Target, an LXG domain-containing protein (possibly a single domain of it): MQKYRDIMVQVIDLTSTMIEGTTHMQVLLKEGKFEQSIILFEDVMKAYAAVERSVAPVLVELEQEDVQGQLVKVRESLELVVSAFEKKEFAHSKELLQFGLIPALKKTEAQFTNAFSTYLVS

Starting design, a 74-residue minibinder: SEEEAEEAEEQLDPPTLLELRLLRVIFRMNPEMFEKITKKNPNIRAVLTGEGGLTAEEIAEAVEEAEELLEEEQ

Structure prediction before any mutation:
């Protein structure tokens, strides 16, 4: 398991960065800066792809099916935001961030922390 | 092994597909920013050289939409 320690640290850090990014997207959307929010969302999507690819073998080896399922929920939340942006439904996108994506990311960060805690020594 | 095998695997990756949908939105809003992003992103280069990239229809639709917004009604 020590061979995965760097990955465990990285995915927790990336998830935290995604939460910060999506919180900033909320501010941008509230200010009517839709283009800037959509461009920032691209960085969030890249971070998610990195998390999903990096953590997959760790979650399989640790038999963390609940965390694997939580990542699917994050991807579904990301897709809903993409769909809202495609349709220019910016009021709906604000709700999807506040009640969908941000809570899902926070739960994912907590689940990574709990699943990895014994290997990271708090 | 070959970079093409890794490239093909990335093209079918679900996170890559979502990013492509978002890049279509960015292209329709700001083609110059789309060009900057696609030049600097290895995953996008892989998709643009394979399946699942932006099609000619998708690009043409975005250009037509932009032209309509720029034209004044008579």
């Amino acid at each position: 398991m020590q061979k995965y320690r760097d990955i465990m640290v990285q995915v927790i850090d990336l998830t935290s960065t995604m939460i910060e990014g999506t919180t900033h997207m909320q501010v941008l959307l509230k200010e009517g800066k839709f283009e800037q929010s959509i461009i920032l969302f691209e960085d969030v999507m890249k971070a998610y792809a990195a998390v999903e690819r990096s953590v997959a073998p760790v979650l399989v080896e640790l038999e963390q099916e609940d965390v694997q399922g939580q990542l699917v929920k994050v991807r579904e939340s990301l897709e809903l935001v993409v769909s809202a942006f495609e349709k220019k439904e910016f009021a709906h996108s604000k709700e999807l961030l506040q009640f969908g994506l941000i809570p899902a990311l926070k739960k994912t960060e907590a689940q990574f922390t709990n699943a990895f805690s014994t290997y990271l020594v708090s | 092994s070959e970079e093409e095998a890794e490239e093909a695997e990335e093209q079918l990756d679900p996170p890559t597909l979502l990013e492509l949908r978002l890049l279509r939105v960015i292209f329709r809003m700001n083609p110059e920013m789309f060009e900057k992003i696609t030049k600097k992103n290895p995953n996008i280069r892989a998709v643009l050289t394979g399946e699942g990239g932006l099609t000619a229809e998708e690009i043409a639709e975005a250009v037509e939409e932009a032209e309509e917004l720029l034209e004044e009604e008579q």

The site is a helical face of the target, where nonpolar I38, F41, M45, Y48 and V82 lie among acidic E35, E42, E52, E79 and E86 and basic R53 and R75. The starting binder covers it mainly with its second helix. All structures are computed, and each gain or loss of binding is a prediction that no measurement has confirmed. Replacements are always in the binder, and the starting design is the initial lead.

Candidate 1 changes D to W at position 13, M to S at position 29 and N to H at position 30, and comes out behind in the prediction. No reliable pose emerges. The replacements remove D13's salt bridge to target R53, M29's packing against target E35 and I38, and the N30 side chain that hydrogen-bonds to E35; any could matter.

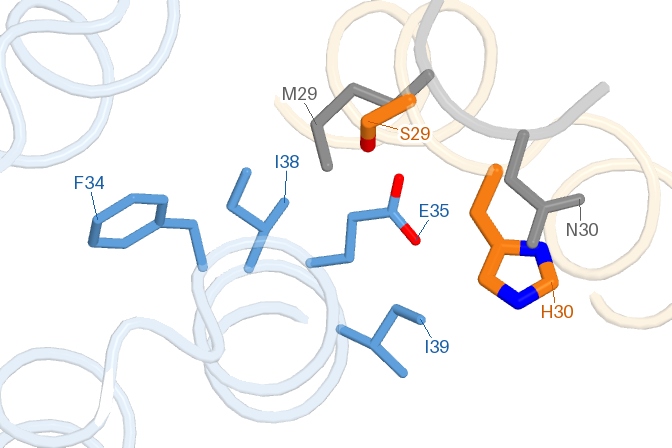
M to S at position 29 and N to H at position 30 near target E35 and I38, with old side chains gray, new ones orange and target residues blue. Throughout, dashed lines are the polar contacts of just the one model drawn; the text goes by what most predictions agree on, which may be fewer bonds.

Candidate 2 changes P to E at position 14, V to I at position 25 and E to Q at position 67, and is predicted to strengthen binding greatly. The pose shifts. E14 adds a salt bridge to the existing contact with target R75, and the longer I25 reaches target F85 as well as I38 and E86. In the fifth helix, neutral Q67 hydrogen-bonds to target E42, which would tend to repel a glutamate, and rests against K46. Binder E19 also leaves target E42 to pair with R53. The credit cannot be divided, and all three replacements carry forward in the current lead.

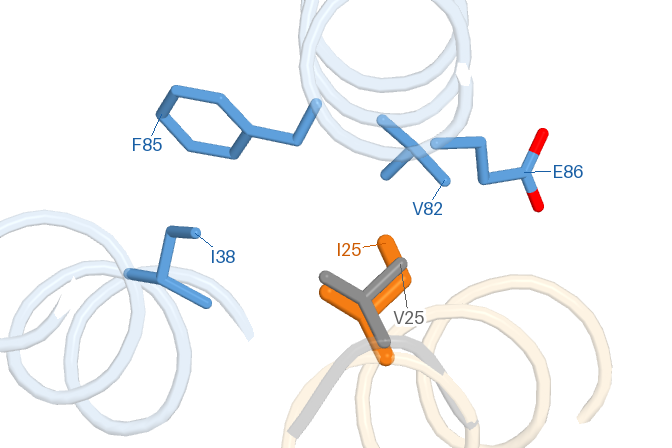
V to I at position 25, with target I38, V82, F85 and E86.

Candidate 3, with D to Q at position 13 and E to V at position 14, falls far behind the current lead in the prediction. Both salt bridges, to target R53 and R75, disappear with the charges, and V14 only grazes R53. The pose shifts and binder P15 leaves target Y48, A49 and E52, suggesting that this end of the helix has loosened.

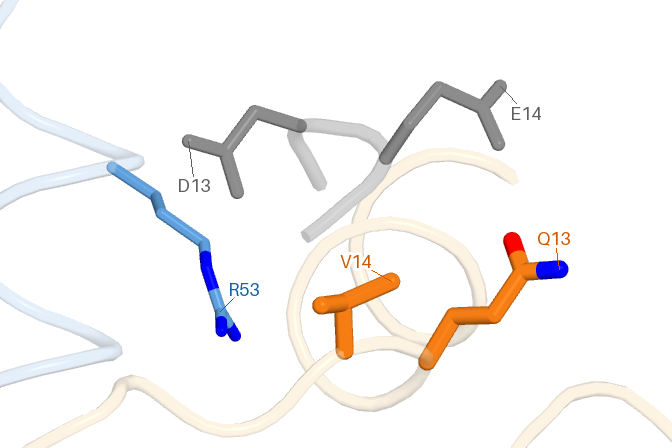
D to Q at position 13 and E to V at position 14 near target R53, with the old binder superimposed on the new pose.

Candidate 4 changes R to K at position 21 and I to V at position 26, and is predicted to diminish binding sharply. R21 forms salt bridges with target E79 and E86 and a hydrogen bond with S83, whereas K21 merely brushes V82. Lysine keeps the charge but lacks the broad guanidinium group that can engage several partners. The shorter V26 keeps target I39 but loses E42.

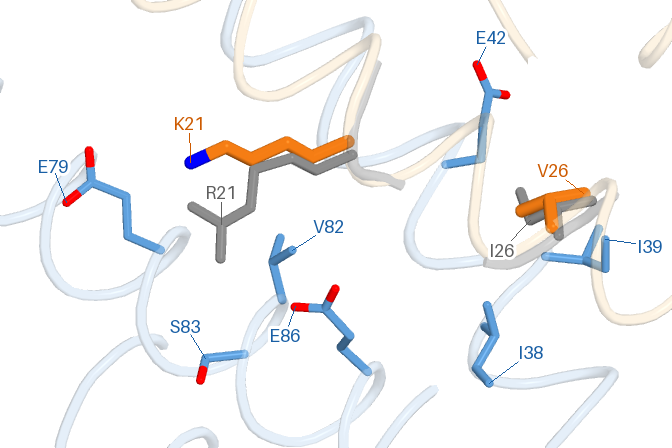
R to K at position 21 and I to V at position 26, with target I39, E42, E79, S83 and E86.

Candidate 5 combines D to A at position 13, R to K at position 21 and I to A at position 25, and binding is predicted to weaken greatly. The model finds no dependable pose. Alanine can neither pair with target R53 nor fill the space beside I38 and F85, and lysine may again be a poor substitute for arginine.

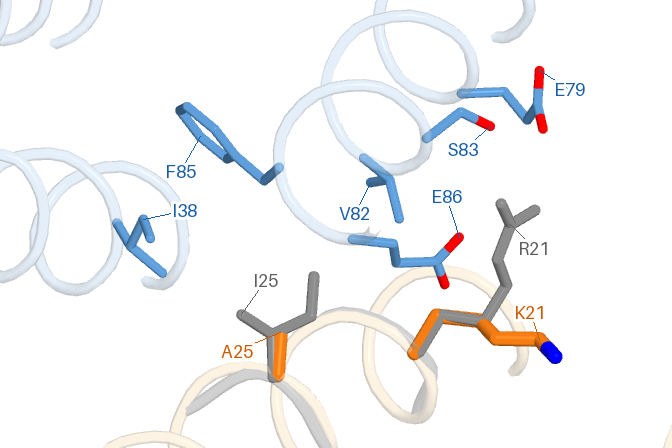
R to K at position 21 and I to A at position 25 near target I38, E79, F85 and E86, with the variant superimposed on the earlier pose.

With D to Q at position 13, E to W at position 19 and I to V at position 26, candidate 6 comes out far behind in the prediction. W19 lies against target M45 and K46, but both salt bridges to R53 go, and V26 makes no lasting contact. Binder E14 and P15 lose packing too, which the new tryptophan surface apparently does not offset.

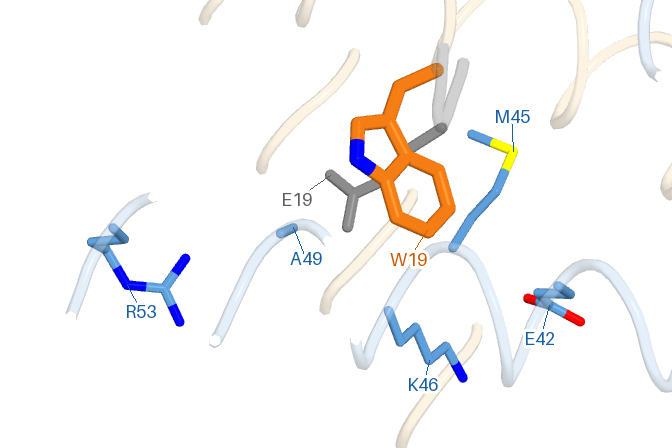
E to W at position 19, with target M45, K46 and R53.

Candidate 7 changes E to T at position 14, Q to N at position 67 and L to D at position 70, and is predicted to weaken binding markedly. T14 still touches target R75 but cannot form a salt bridge. N67, one methylene shorter than glutamine, loses target E42 and K46, while D70 puts an acid where leucine lay against E42. Binder E71 also loses its salt bridge to target K46.

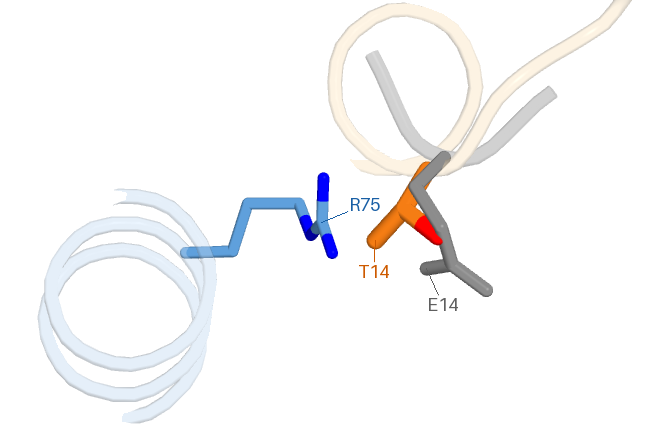
E to T at position 14, with target R75.

Candidate 8, with L to R at position 22 and M to R at position 29, is predicted to diminish binding severely. No pose can be assigned with confidence. L22 had rested on target F41, E42 and M45, and M29 on E35 and I38. Despite the nearby acids, bulky charged groups probably suit these partly nonpolar surfaces poorly.

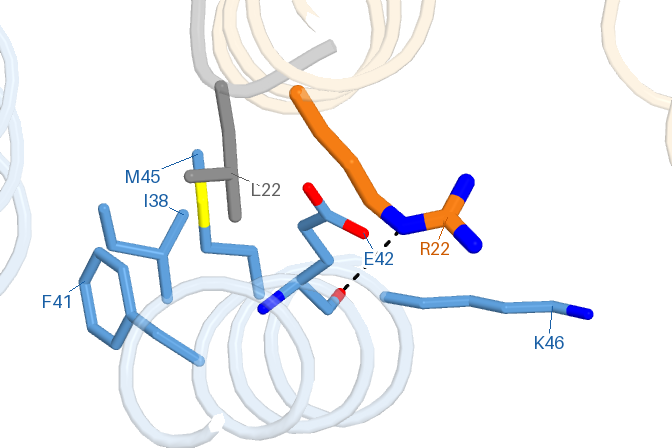
L to R at position 22, with target F41, E42 and M45.

Candidate 9 changes R to W at position 21 and L to P at position 70, and ends far behind in the prediction. The binder docks differently, with W21 against target L14, K46, A47 and A50, away from the acids that held arginine. P70 loses the contact with target E42 and may distort the fifth helix.

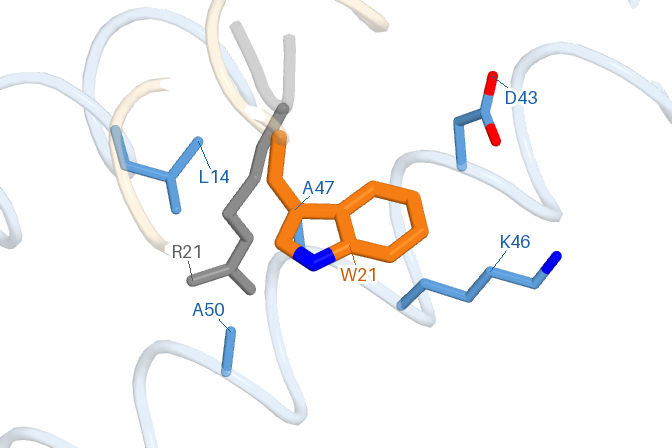
R to W at position 21 near target L14, K46, A47 and A50, with the old binder superimposed on the new pose.

For candidate 10, with D to E at position 13, E to L at position 14 and E to P at position 19, binding is predicted to weaken substantially. E13 keeps the charge yet loses target R53, L14 touches R75 without a salt bridge, and P19 trades R53 for M45. Proline lacks a backbone hydrogen-bond donor and may bend the helix, consistent with binder P15 leaving target Y48, A49 and E52.

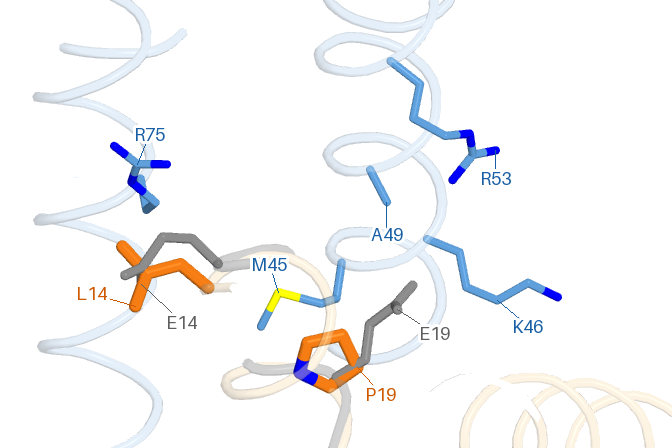
E to L at position 14 and E to P at position 19, with target M45, R53 and R75.

Candidate 11 changes R to E at position 21, I to F at position 25 and Q to E at position 67, and is predicted to diminish binding greatly. In a different pose, E21 meets target K46, F25 lies on a patch including target T17, V44 and A47, and E67 has no stable partner. The original pose would bring both new acids near target glutamates, a plausible reason for the move.

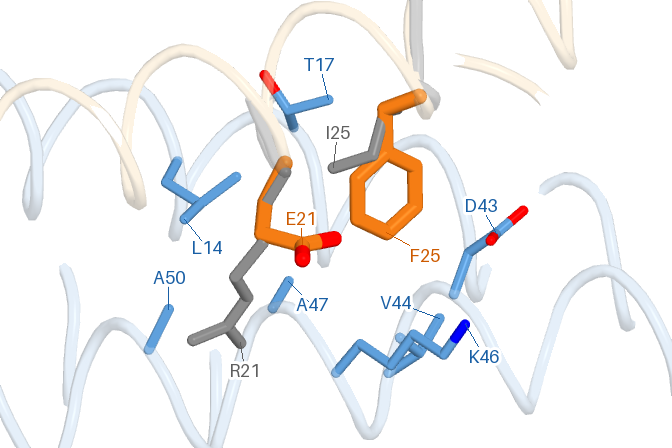
R to E at position 21 and I to F at position 25 near target T17, V44, K46 and A47, with the old binder superimposed on the new pose.

Candidate 12, with Q to E at position 67 and L to E at position 70, lands far behind in the prediction. Both original residues touched target E42, and neither glutamate holds any contact. Binder E71 loses target K46 as well. Charge repulsion probably pushes the fifth helix away.

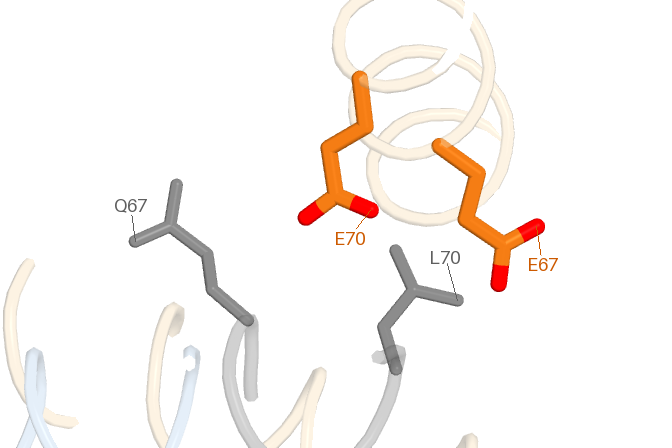
Q to E at position 67 and L to E at position 70, with the old binder superimposed on the new pose and no target residue near enough to draw.

Candidate 13 changes E to L at position 19 and L to I at position 22, and comes out about level in the prediction. L19 exchanges the salt bridge to target R53 for packing on M45 and K46, while I22 keeps F41 and E42 and swaps M45 for I38. These trades may balance, and the current lead is retained.

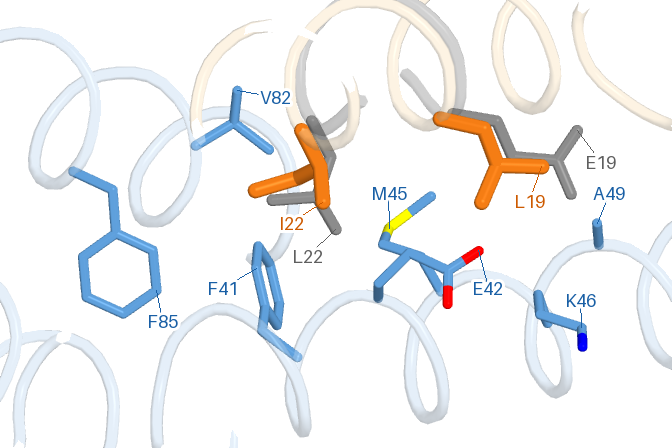
E to L at position 19 and L to I at position 22, with target F41, E42, M45 and K46.

Candidate 14 changes L to F at position 22 and E to Q at position 71, and is predicted to weaken binding considerably. F22 adds target I38, V82 and F85 to leucine's contacts, but binder R21 loses target E79 and binder E19 loses R53. Q71 reduces the salt bridge with target K46 to a hydrogen bond. The ring may crowd the interface, so touching more residues need not mean fitting better.

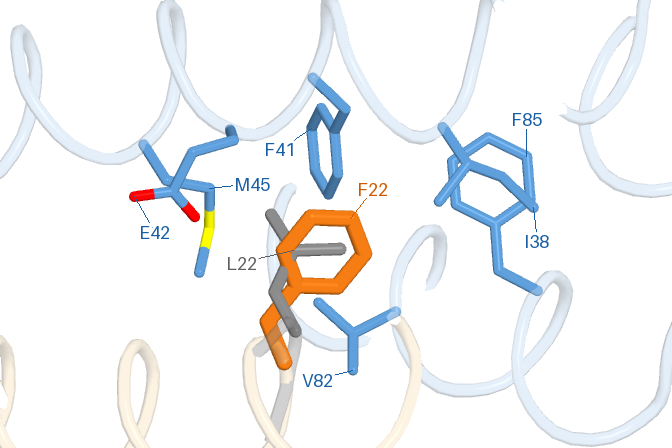
L to F at position 22, with target I38, F41, M45, V82 and F85.

With L to A at position 18, E to P at position 19 and Q to K at position 67, candidate 15 trails far behind in the prediction. The binder adopts another pose, in which A18 meets target Q10, P19 scarcely reaches it and K67 finds no steady partner. Losing leucine's packing on target M45 and E79, next to a helix-disrupting proline, may undermine the original fit.

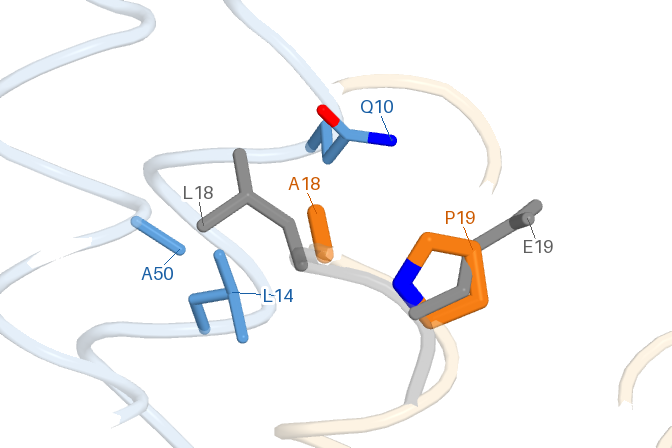
L to A at position 18 and E to P at position 19 near target Q10, with the old binder superimposed on the new pose.

Candidate 16 changes L to E at position 18 and L to F at position 22, and binding is predicted to diminish steeply. The pose is unresolved. E18 would place a negative charge beside target M45 and E79, and F22 would add bulk one helical turn away; either could disturb the packing.

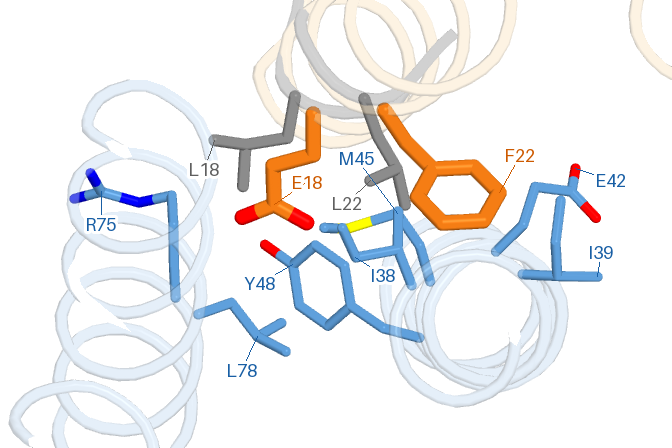
L to E at position 18 and L to F at position 22 near target M45, with the variant superimposed on the earlier pose.

Candidate 17 changes P to M at position 15 and L to V at position 22, and is predicted to boost binding. The long, flexible M15 keeps target Y48 and A49, gives up E52 and reaches M45, R75 and L78. The compact V22 keeps target F41, E42 and M45 and gains V82. Binder D13, T16 and E19 lose their bonds to target R53, and D13 and E19 now sit near target acids, so improved nonpolar packing seems to outweigh these costs. Both replacements carry forward as the current lead.

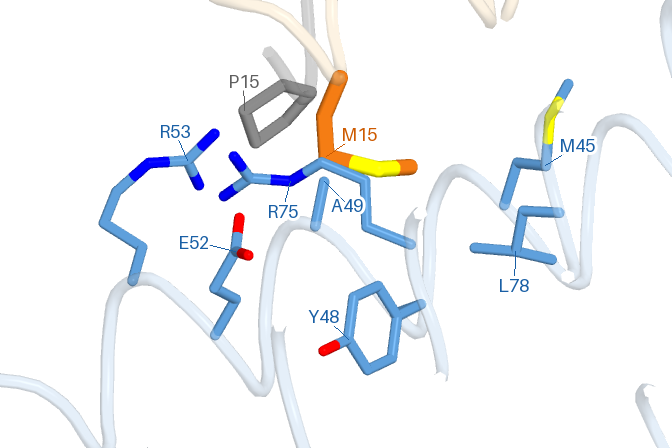
P to M at position 15, with target M45, Y48, A49, R75 and L78.

Candidate 18, with M to P at position 15 and R to I at position 21, comes out far behind in the prediction. The binder moves to a different pose, with P15 hardly touching target Q10 and I21 against K46 and A47. Earlier leads held the site with P15, which suggests that losing arginine's salt bridges to target E79 and E86 contributes to the move.

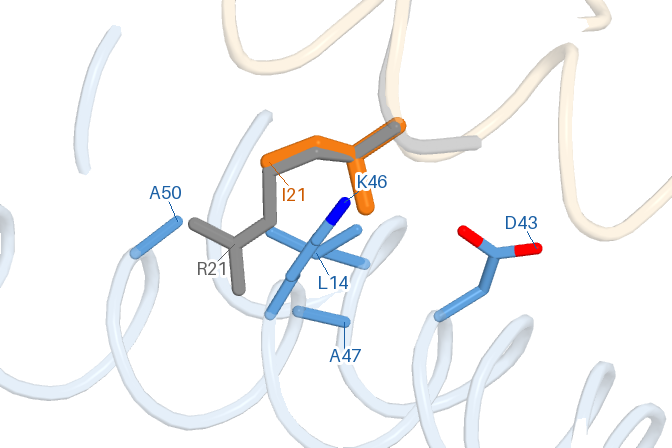
R to I at position 21 near target K46 and A47, with the old binder superimposed on the new pose.

The best design overall is candidate 17, which has a confidently modelled interface and is predicted to bind far more strongly than the start: SEEEAEEAEEQLDEMTLLELRVLRIIFRMNPEMFEKITKKNPNIRAVLTGEGGLTAEEIAEAVEEAQELLEEEQ

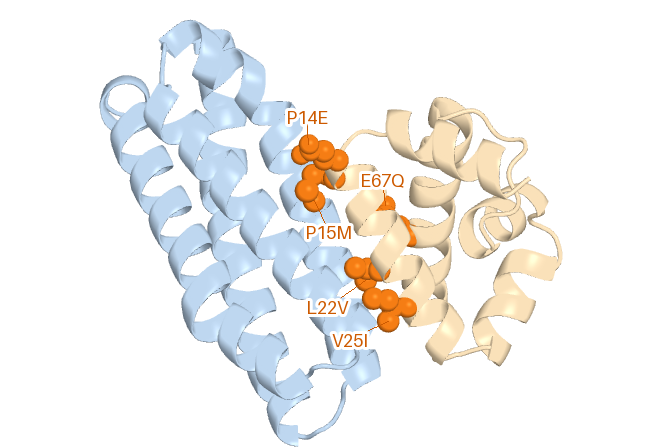
The final complex, with the target pale blue, the binder pale orange and side chains that differ from the start as orange spheres.

The predictions favor a binder whose second helix lays aliphatic side chains along the target's nonpolar strip: M15 at target Y48 and L78, L18 and V22 around V82 and F41, and I25, I26 and M29 around I38 and F85. Valine, leucine and isoleucine all appear workable at position 22. Around this core, they favor arginine at position 21 for target E79 and E86, glutamate at position 14 for R75, and a fifth helix offering neutral Q67 to target E42, nonpolar L70 to I39 and acidic E71 to K46. Salt bridges to target R53 appear dispensable when packing compensates.

The predictions disfavor replacing R21, even with lysine, placing acids at positions 18, 67 or 70, putting phenylalanine or arginine at position 22, shrinking positions 18, 25 or 26, and introducing proline at positions 19 or 70. Every candidate combines replacements, so these preferences are inferences from groups of changes.